Scientist: A methionine sits among leucines and charged side chains on a helical stretch of our target, the tyrosine recombinase XerC from Methanobrevibacter. What does this protein want from a 63-residue minibinder?

The target sequence is: MVIFMKNDLIDLIKTKMEPHLSEIQLYELNRNLQVILRNFNVVKLDRNLSTEVSKGNLELLMSFLSAKEIEGCSKKTITYYRNTILKMLDKINLRIENITTDDLRKYLSDYKNQSNASKSTIDNIRRVLSSFFSWLEDEDYIPKNPVRRIHRIKTKNVVKEVISDENFEVLRDNCNNIRDLAMIELLASTGYV

The starting binder is: DPLLEAVMRAERQTRRAFRRFINTLDNHGGDPDAVDRAFDALMAKNKEHVRLAEMYVRQLAAQ

A model of the two together, with the target as the first chain:
């Protein structure tokens, strides 16, 4: 976390406004900012996600694991949940509240491709992540569960790997006819057939 | 500011402990005692980091 003093904030504002204001207007802006901010403490938030993510994310994980322990989950299950969620958090490296459905789809796809994990293993990971994000939503730590759409895709016959939006766009752009596009869409929507 | 420096040091120590935990999972995942020790170390560093960060925020609010 990096702290800016009030004068640093004022200087940034003046610099941004310089092409739009006269020197007299900049002087008055500075005086008003000095007066207004006199009773405030100014702190700049560090957007370095690798450090901030570890702190906040671990607290949320521990709360979830505590809830699972109270519900009667075995120590073995809690350990599996912990390790599975921490590996996801390491790989995505975002604050939990900023993790999207597409981030999770890419994580599962990359996991399968890089580890040759079975479909059963990938589905077990998805179920752990679904449990975690559902709990976060139920406890009001996040507004919407990003795994919910992934879970519905799996219950409707899942392809062996998740096609990212970027990869789908590449396939579509290189498609020469409607039949090939329909085939790609069908493969994306089916599971093991 | 010594308190800010302590916060930043605790942040780095937590990040390092997190990487060590992940490396332990990848290299020694079949040794549950090693994994649990690495996790406990991570949680200890995280707890100290949170404690110092809360102290620093309180110091800023008092100015």

Colleague: Every structure and outcome here comes from a model that predicts structures, and none from a binding measurement. The starting design has no reliable placement on the target.

Scientist: What does asparagine do in place of the binder's Phe18?

Colleague: Phe18 has no assignable partners, and the swap is predicted to weaken binding. The variant's position is also uncertain, so contacts cannot say why.

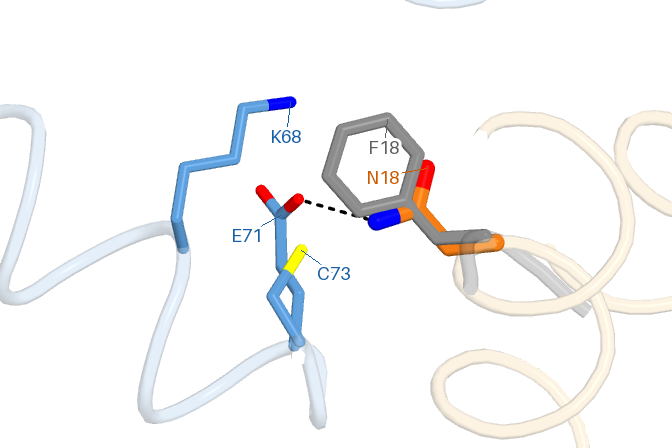
Asparagine (orange) in place of Phe18 (gray), with target Lys68, Glu71 and Cys73 in blue. The close-ups each come from a single predicted structure, whose polar contacts are dashed; the text counts only contacts that most of the models share.

Scientist: And glutamine in place of Asp36, on the binder's second helix?

Colleague: That underperforms the start in silico. It removes a negative charge, but neither design docks clearly enough to show whether that is the cause.

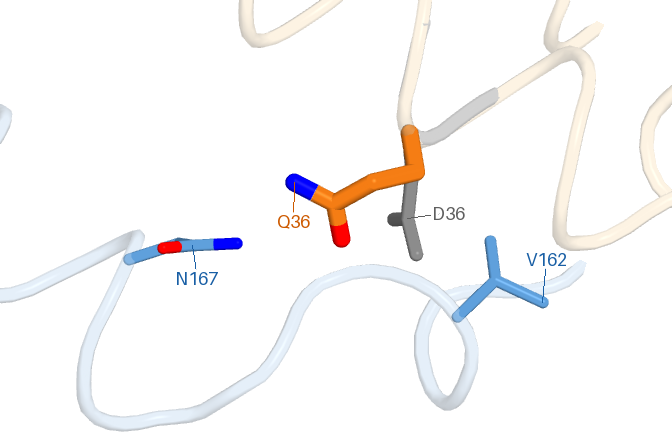
Glutamine in place of Asp36, with target Val162 and Asn167.

Scientist: How about leucine in place of Phe39, a turn further along?

Colleague: It is predicted to be damaging. Leucine stays hydrophobic while giving up the ring, but there is no trustworthy interface to interpret.

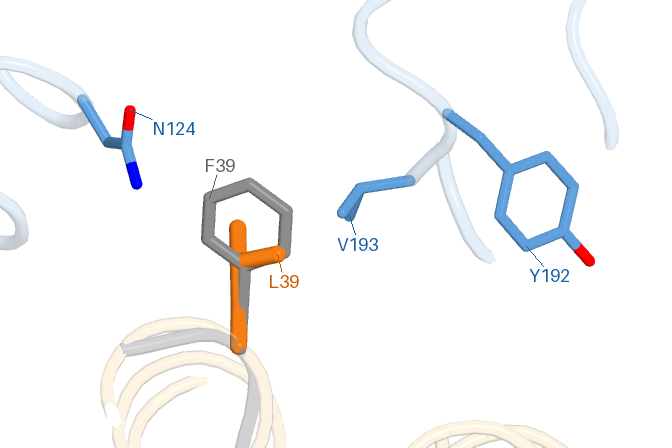
Leucine in place of Phe39, with target Asn124, Tyr192 and Val193.

Scientist: What about glycine in place of Asn46 on that helix?

Colleague: Predicted binding is weaker than for the start, and the placement stays unresolved. Glycine tends to loosen helices, which might contribute.

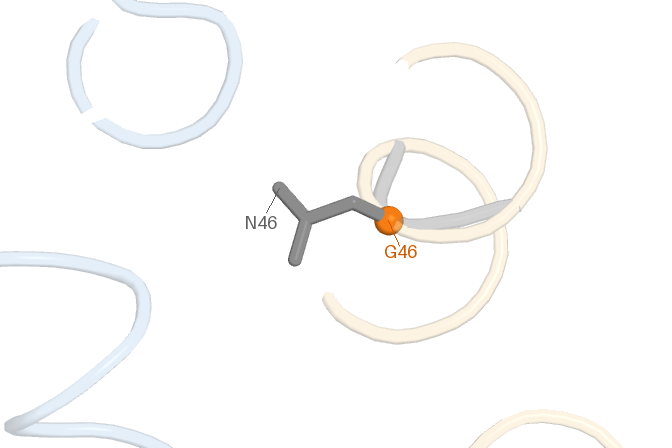
Glycine in place of Asn46, with no target residue near enough to draw.

Scientist: Suppose the binder has arginine in place of Leu42.

Colleague: This variant underperforms in silico, leaving the start as the current lead. A hydrophobic side chain becomes charged, though no dependable contacts explain the result.

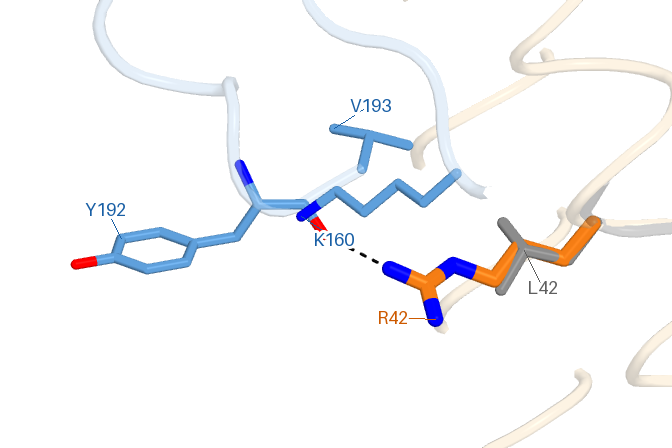
Arginine in place of Leu42, with target Lys160, Tyr192 and Val193.

Scientist: And threonine in place of Leu60, near the end of the second helix?

Colleague: That is predicted to strengthen binding greatly, and the variant becomes the current lead. The binder now takes a definite position on the target. Yet Thr60 has no persistent partner there, so its contacts do not explain the gain.

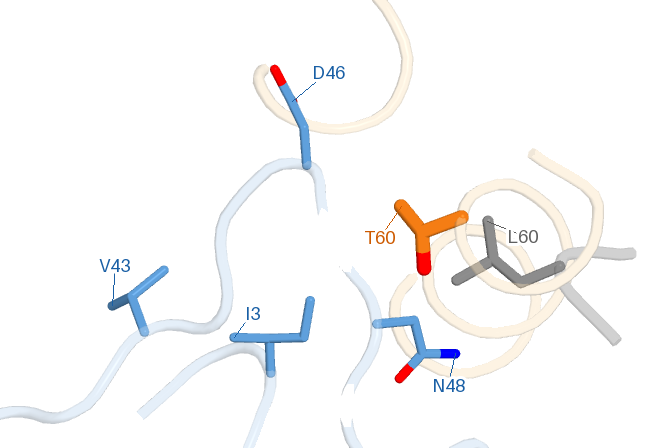
Threonine in place of Leu60, with target Ile3, Val43, Asp46 and Asn48.

Scientist: With Thr60 carried forward, what does glutamine do in place of Asp26?

Colleague: Asp26, on the first helix, forms a salt bridge with target Lys87. The swap is predicted to be severely damaging, and the binder loses its defined position. Neutral glutamine can make hydrogen bonds but cannot pair charges with lysine, so the charge probably matters.

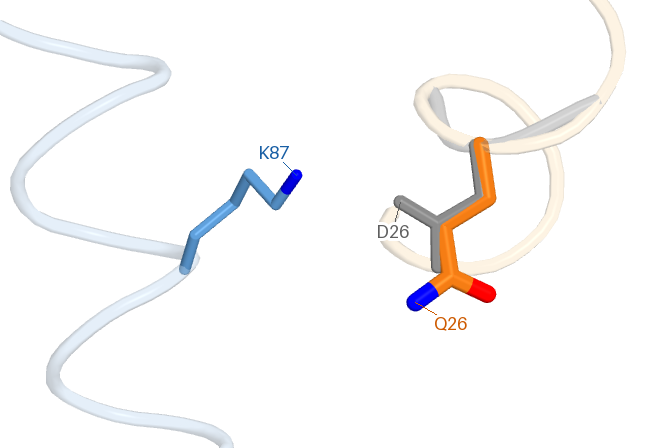
Glutamine in place of Asp26, with target Lys87.

Scientist: How does valine fare in place of the binder's His49?

Colleague: His49, on the second helix, makes no lasting contact with the target. The variant falls far below the current lead in silico and no longer docks reliably. Contacts offer no explanation; perhaps histidine supports the binder's own shape.

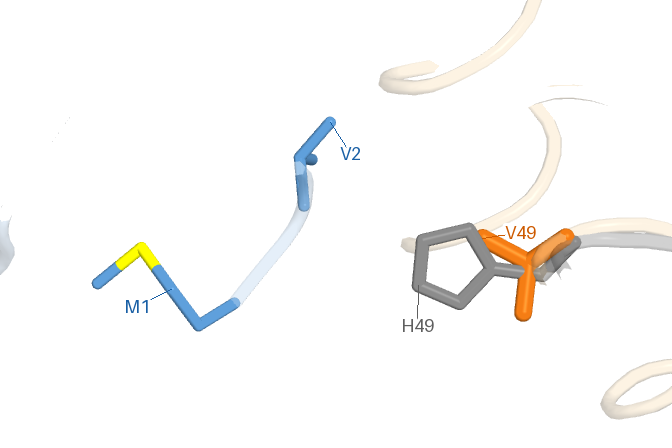
Valine in place of His49, with target Met1 and Val2.

Scientist: What happens with glutamate in place of Phe39?

Colleague: In the current lead, that ring rests against target Met62, Arg82 and Leu86. Predicted binding weakens sharply, with no clear placement left. Glutamate could in principle pair with the arginine, but the methionine and leucine likely call for a broad nonpolar surface.

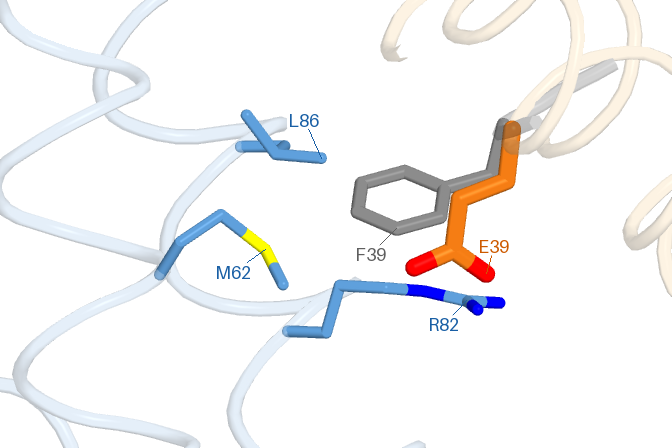
Glutamate in place of Phe39, with target Met62, Arg82 and Leu86.

Scientist: And serine in place of Asn46?

Colleague: Asn46 lies against target Leu58 and hydrogen-bonds to target Glu59. Serine underperforms by a wide margin in silico. The binder shifts, and Ser46 only grazes Leu58. Although polar, it seems too short to keep the hydrogen bond.

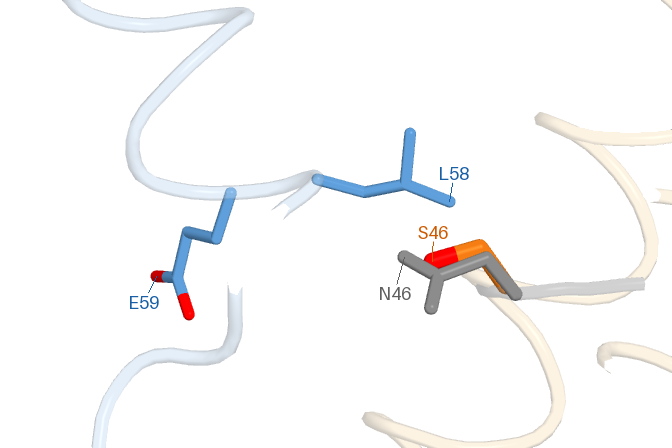
Serine in place of Asn46, with target Leu58 and Glu59.

Scientist: What about alanine in place of Asn46, beside those same two target residues?

Colleague: It is predicted to be very damaging, and the docking becomes uncertain. Alanine suits a helix, but apparently that cannot make up for the reach and hydrogen bonding of the amide.

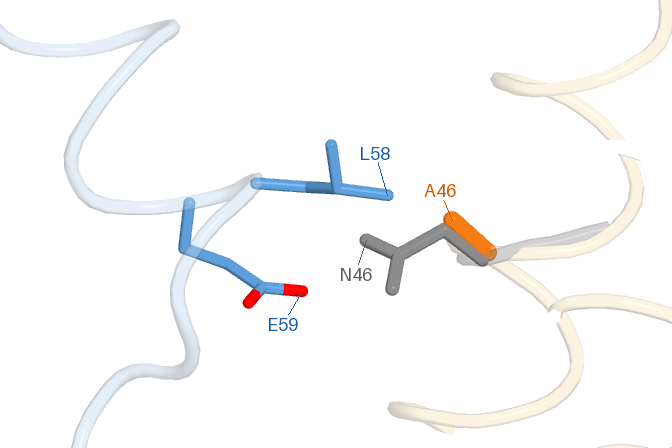
Alanine in place of Asn46, with target Leu58 and Glu59.

Scientist: How does the binder respond to histidine in place of Ala61?

Colleague: Ala61, late in the second helix, has no regular target partner. The swap is predicted to be tolerated, with about the same result, and is not carried forward. Histidine finds no partner either, which probably explains the indifference.

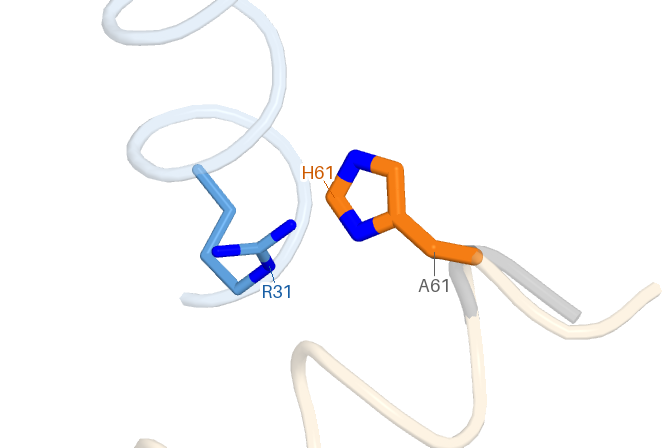
Histidine in place of Ala61, with target Arg31.

Scientist: What about asparagine in place of Glu54?

Colleague: Glu54, also on the second helix, does not consistently touch the target. This variant outperforms the current lead in silico and replaces it. The binder shifts, with Asn54 meeting target Glu52 and hydrogen-bonding to the backbone of target Val53. Binder Ala53 now leans on that valine, while binder Arg58 touches target Thr51 and hydrogen-bonds to its backbone. Removing a negative charge may ease the approach to this glutamate-bearing loop.

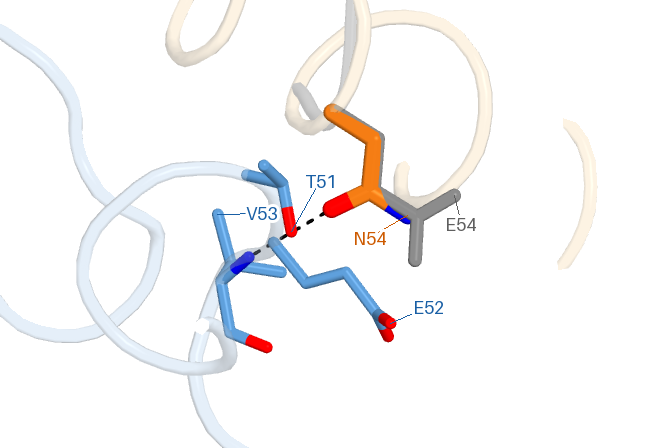
Asparagine in place of Glu54, with target Thr51, Glu52 and Val53.

Scientist: Keeping Asn54 and Thr60, what does glutamate do in place of Gln63?

Colleague: Gln63 is the binder's tail residue and has no stable hold on the target. Predicted binding is essentially unchanged, so the current lead stays. Glutamate is equally unengaged, suggesting that this position lies outside the interface.

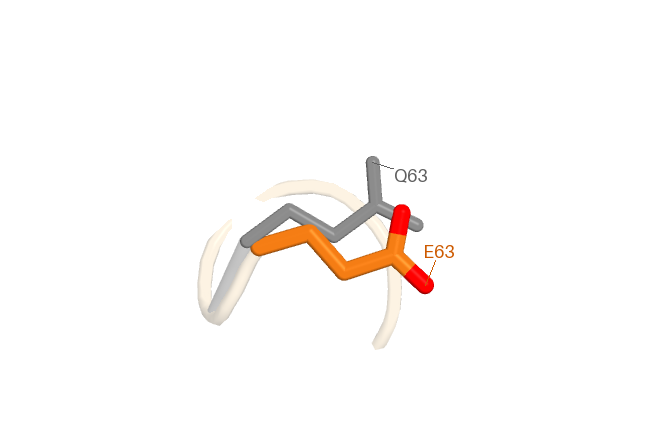
Glutamate in place of Gln63, with no target residue near enough to draw.

Scientist: And tryptophan in place of His49?

Colleague: His49 still lacks a steady target partner. The swap is predicted to weaken binding greatly, leaving the binder's position in doubt. Contacts again give no reason. Since both small valine and bulky tryptophan do poorly, histidine's particular shape or polarity may matter indirectly.

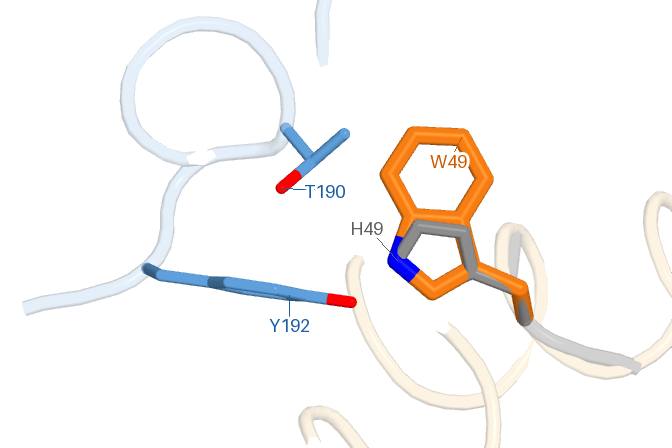
Tryptophan in place of His49, with target Thr190 and Tyr192.

Scientist: How about leucine in place of Ile22, on the first helix?

Colleague: Ile22 nestles against target Lys87 and Asp90. In silico, the variant underperforms badly. Leucine touches the same pair, but the binder moves and its Arg58 no longer rests against target Thr51. Different branching may alter the fit enough to disturb the far end of the interface.

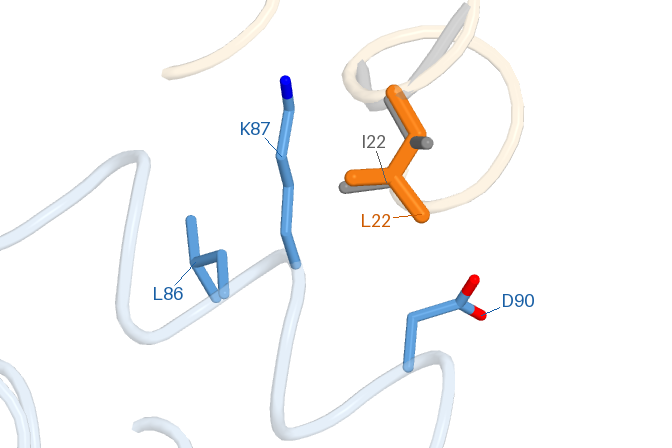
Leucine in place of Ile22, with target Leu86, Lys87 and Asp90.

Scientist: What does tyrosine do in place of Asn46?

Colleague: Asn46 still touches target Leu58 and hydrogen-bonds to target Glu59. A large loss of binding is predicted. Tyrosine lies against both and hydrogen-bonds to the backbone of target Gly56, but the binder shifts and the bond to Glu59 is gone. With smaller and larger replacements all faring worse, asparagine's length and bonding geometry appear well matched here.

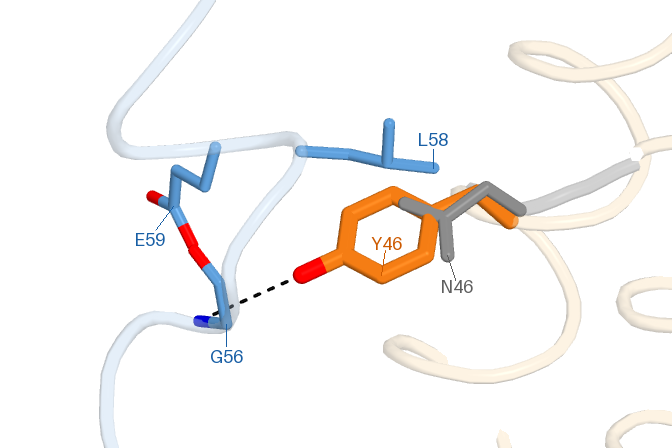
Tyrosine in place of Asn46, with target Gly56, Leu58 and Glu59.

Scientist: And arginine in place of Asn54?

Colleague: Asn54 contacts target Glu52 and bonds to the backbone of target Val53. The swap is predicted to be highly damaging. Arginine touches Val53 and forms a salt bridge with target Glu59, while binder Val50 and Val57 gain contacts with Glu59 and Val53, respectively. However, binder Asn46 loses its bond to Glu59, binder Ala53 leaves Val53, and binder Arg58 loses its bond to the backbone of target Thr51. Arginine may compete with Asn46 for the glutamate, costing more than the salt bridge returns.

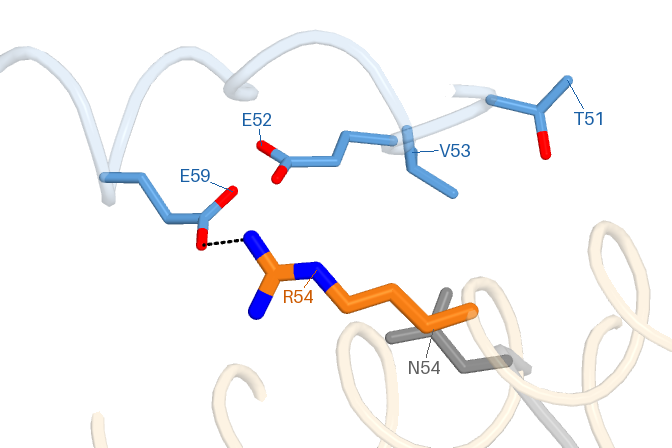
Arginine in place of Asn54, with target Thr51, Glu52, Val53 and Glu59.

Scientist: Which design comes out best overall?

Colleague: The one with asparagine in place of Glu54 and threonine in place of Leu60. It far outperforms the start in silico and has a confidently modelled interface.

Its sequence is: DPLLEAVMRAERQTRRAFRRFINTLDNHGGDPDAVDRAFDALMAKNKEHVRLANMYVRQTAAQ

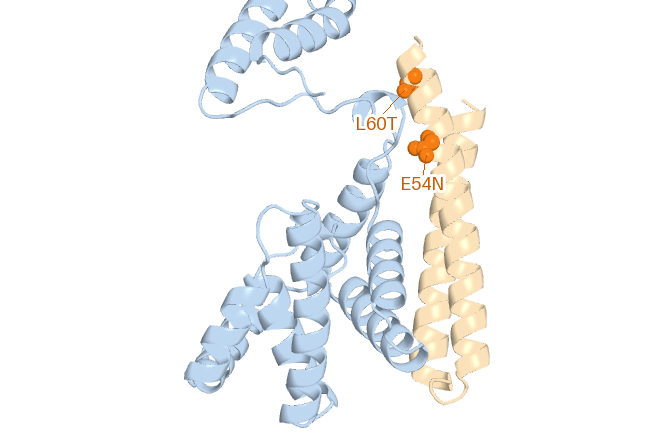
The whole final complex, with the target pale blue, the binder pale orange, and the changed side chains, Asn54 and Thr60, as orange spheres.

Scientist: So what does this target want from a binder?

Colleague: The predictions favor a hydrophobic centre with matched charges around it. Binder Phe39 covers target Met62, Arg82 and Leu86, while binder Ile22 fits against target Lys87 and Asp90. The binder's Phe18, Phe21, Leu25, Leu42 and Met43 extend that nonpolar surface, reaching target Leu58 and Asn83 as well. Salt bridges join binder Asp26, Asp36 and Arg19 to target Lys87, Arg82 and Asp90, respectively, though only the first is probed by a swap in a clearly docked design.

They also favor short amides at binder positions 46 and 54, bonding to target Glu59 and the backbone of target Val53. Nearby, binder Ala53 touches that valine, and binder Val57 and Arg58 meet target Thr51. The binder's Thr60 and His49 are preferred for reasons the contacts leave open, whereas positions 61 and 63 each tolerate the swap tried.

The predictions argue against neutralizing Asp26, putting glutamate at position 39, changing the branching of Ile22 or resizing Asn46. They also disfavor arginine at position 54, where a new salt bridge comes at the expense of the existing hydrogen bonds.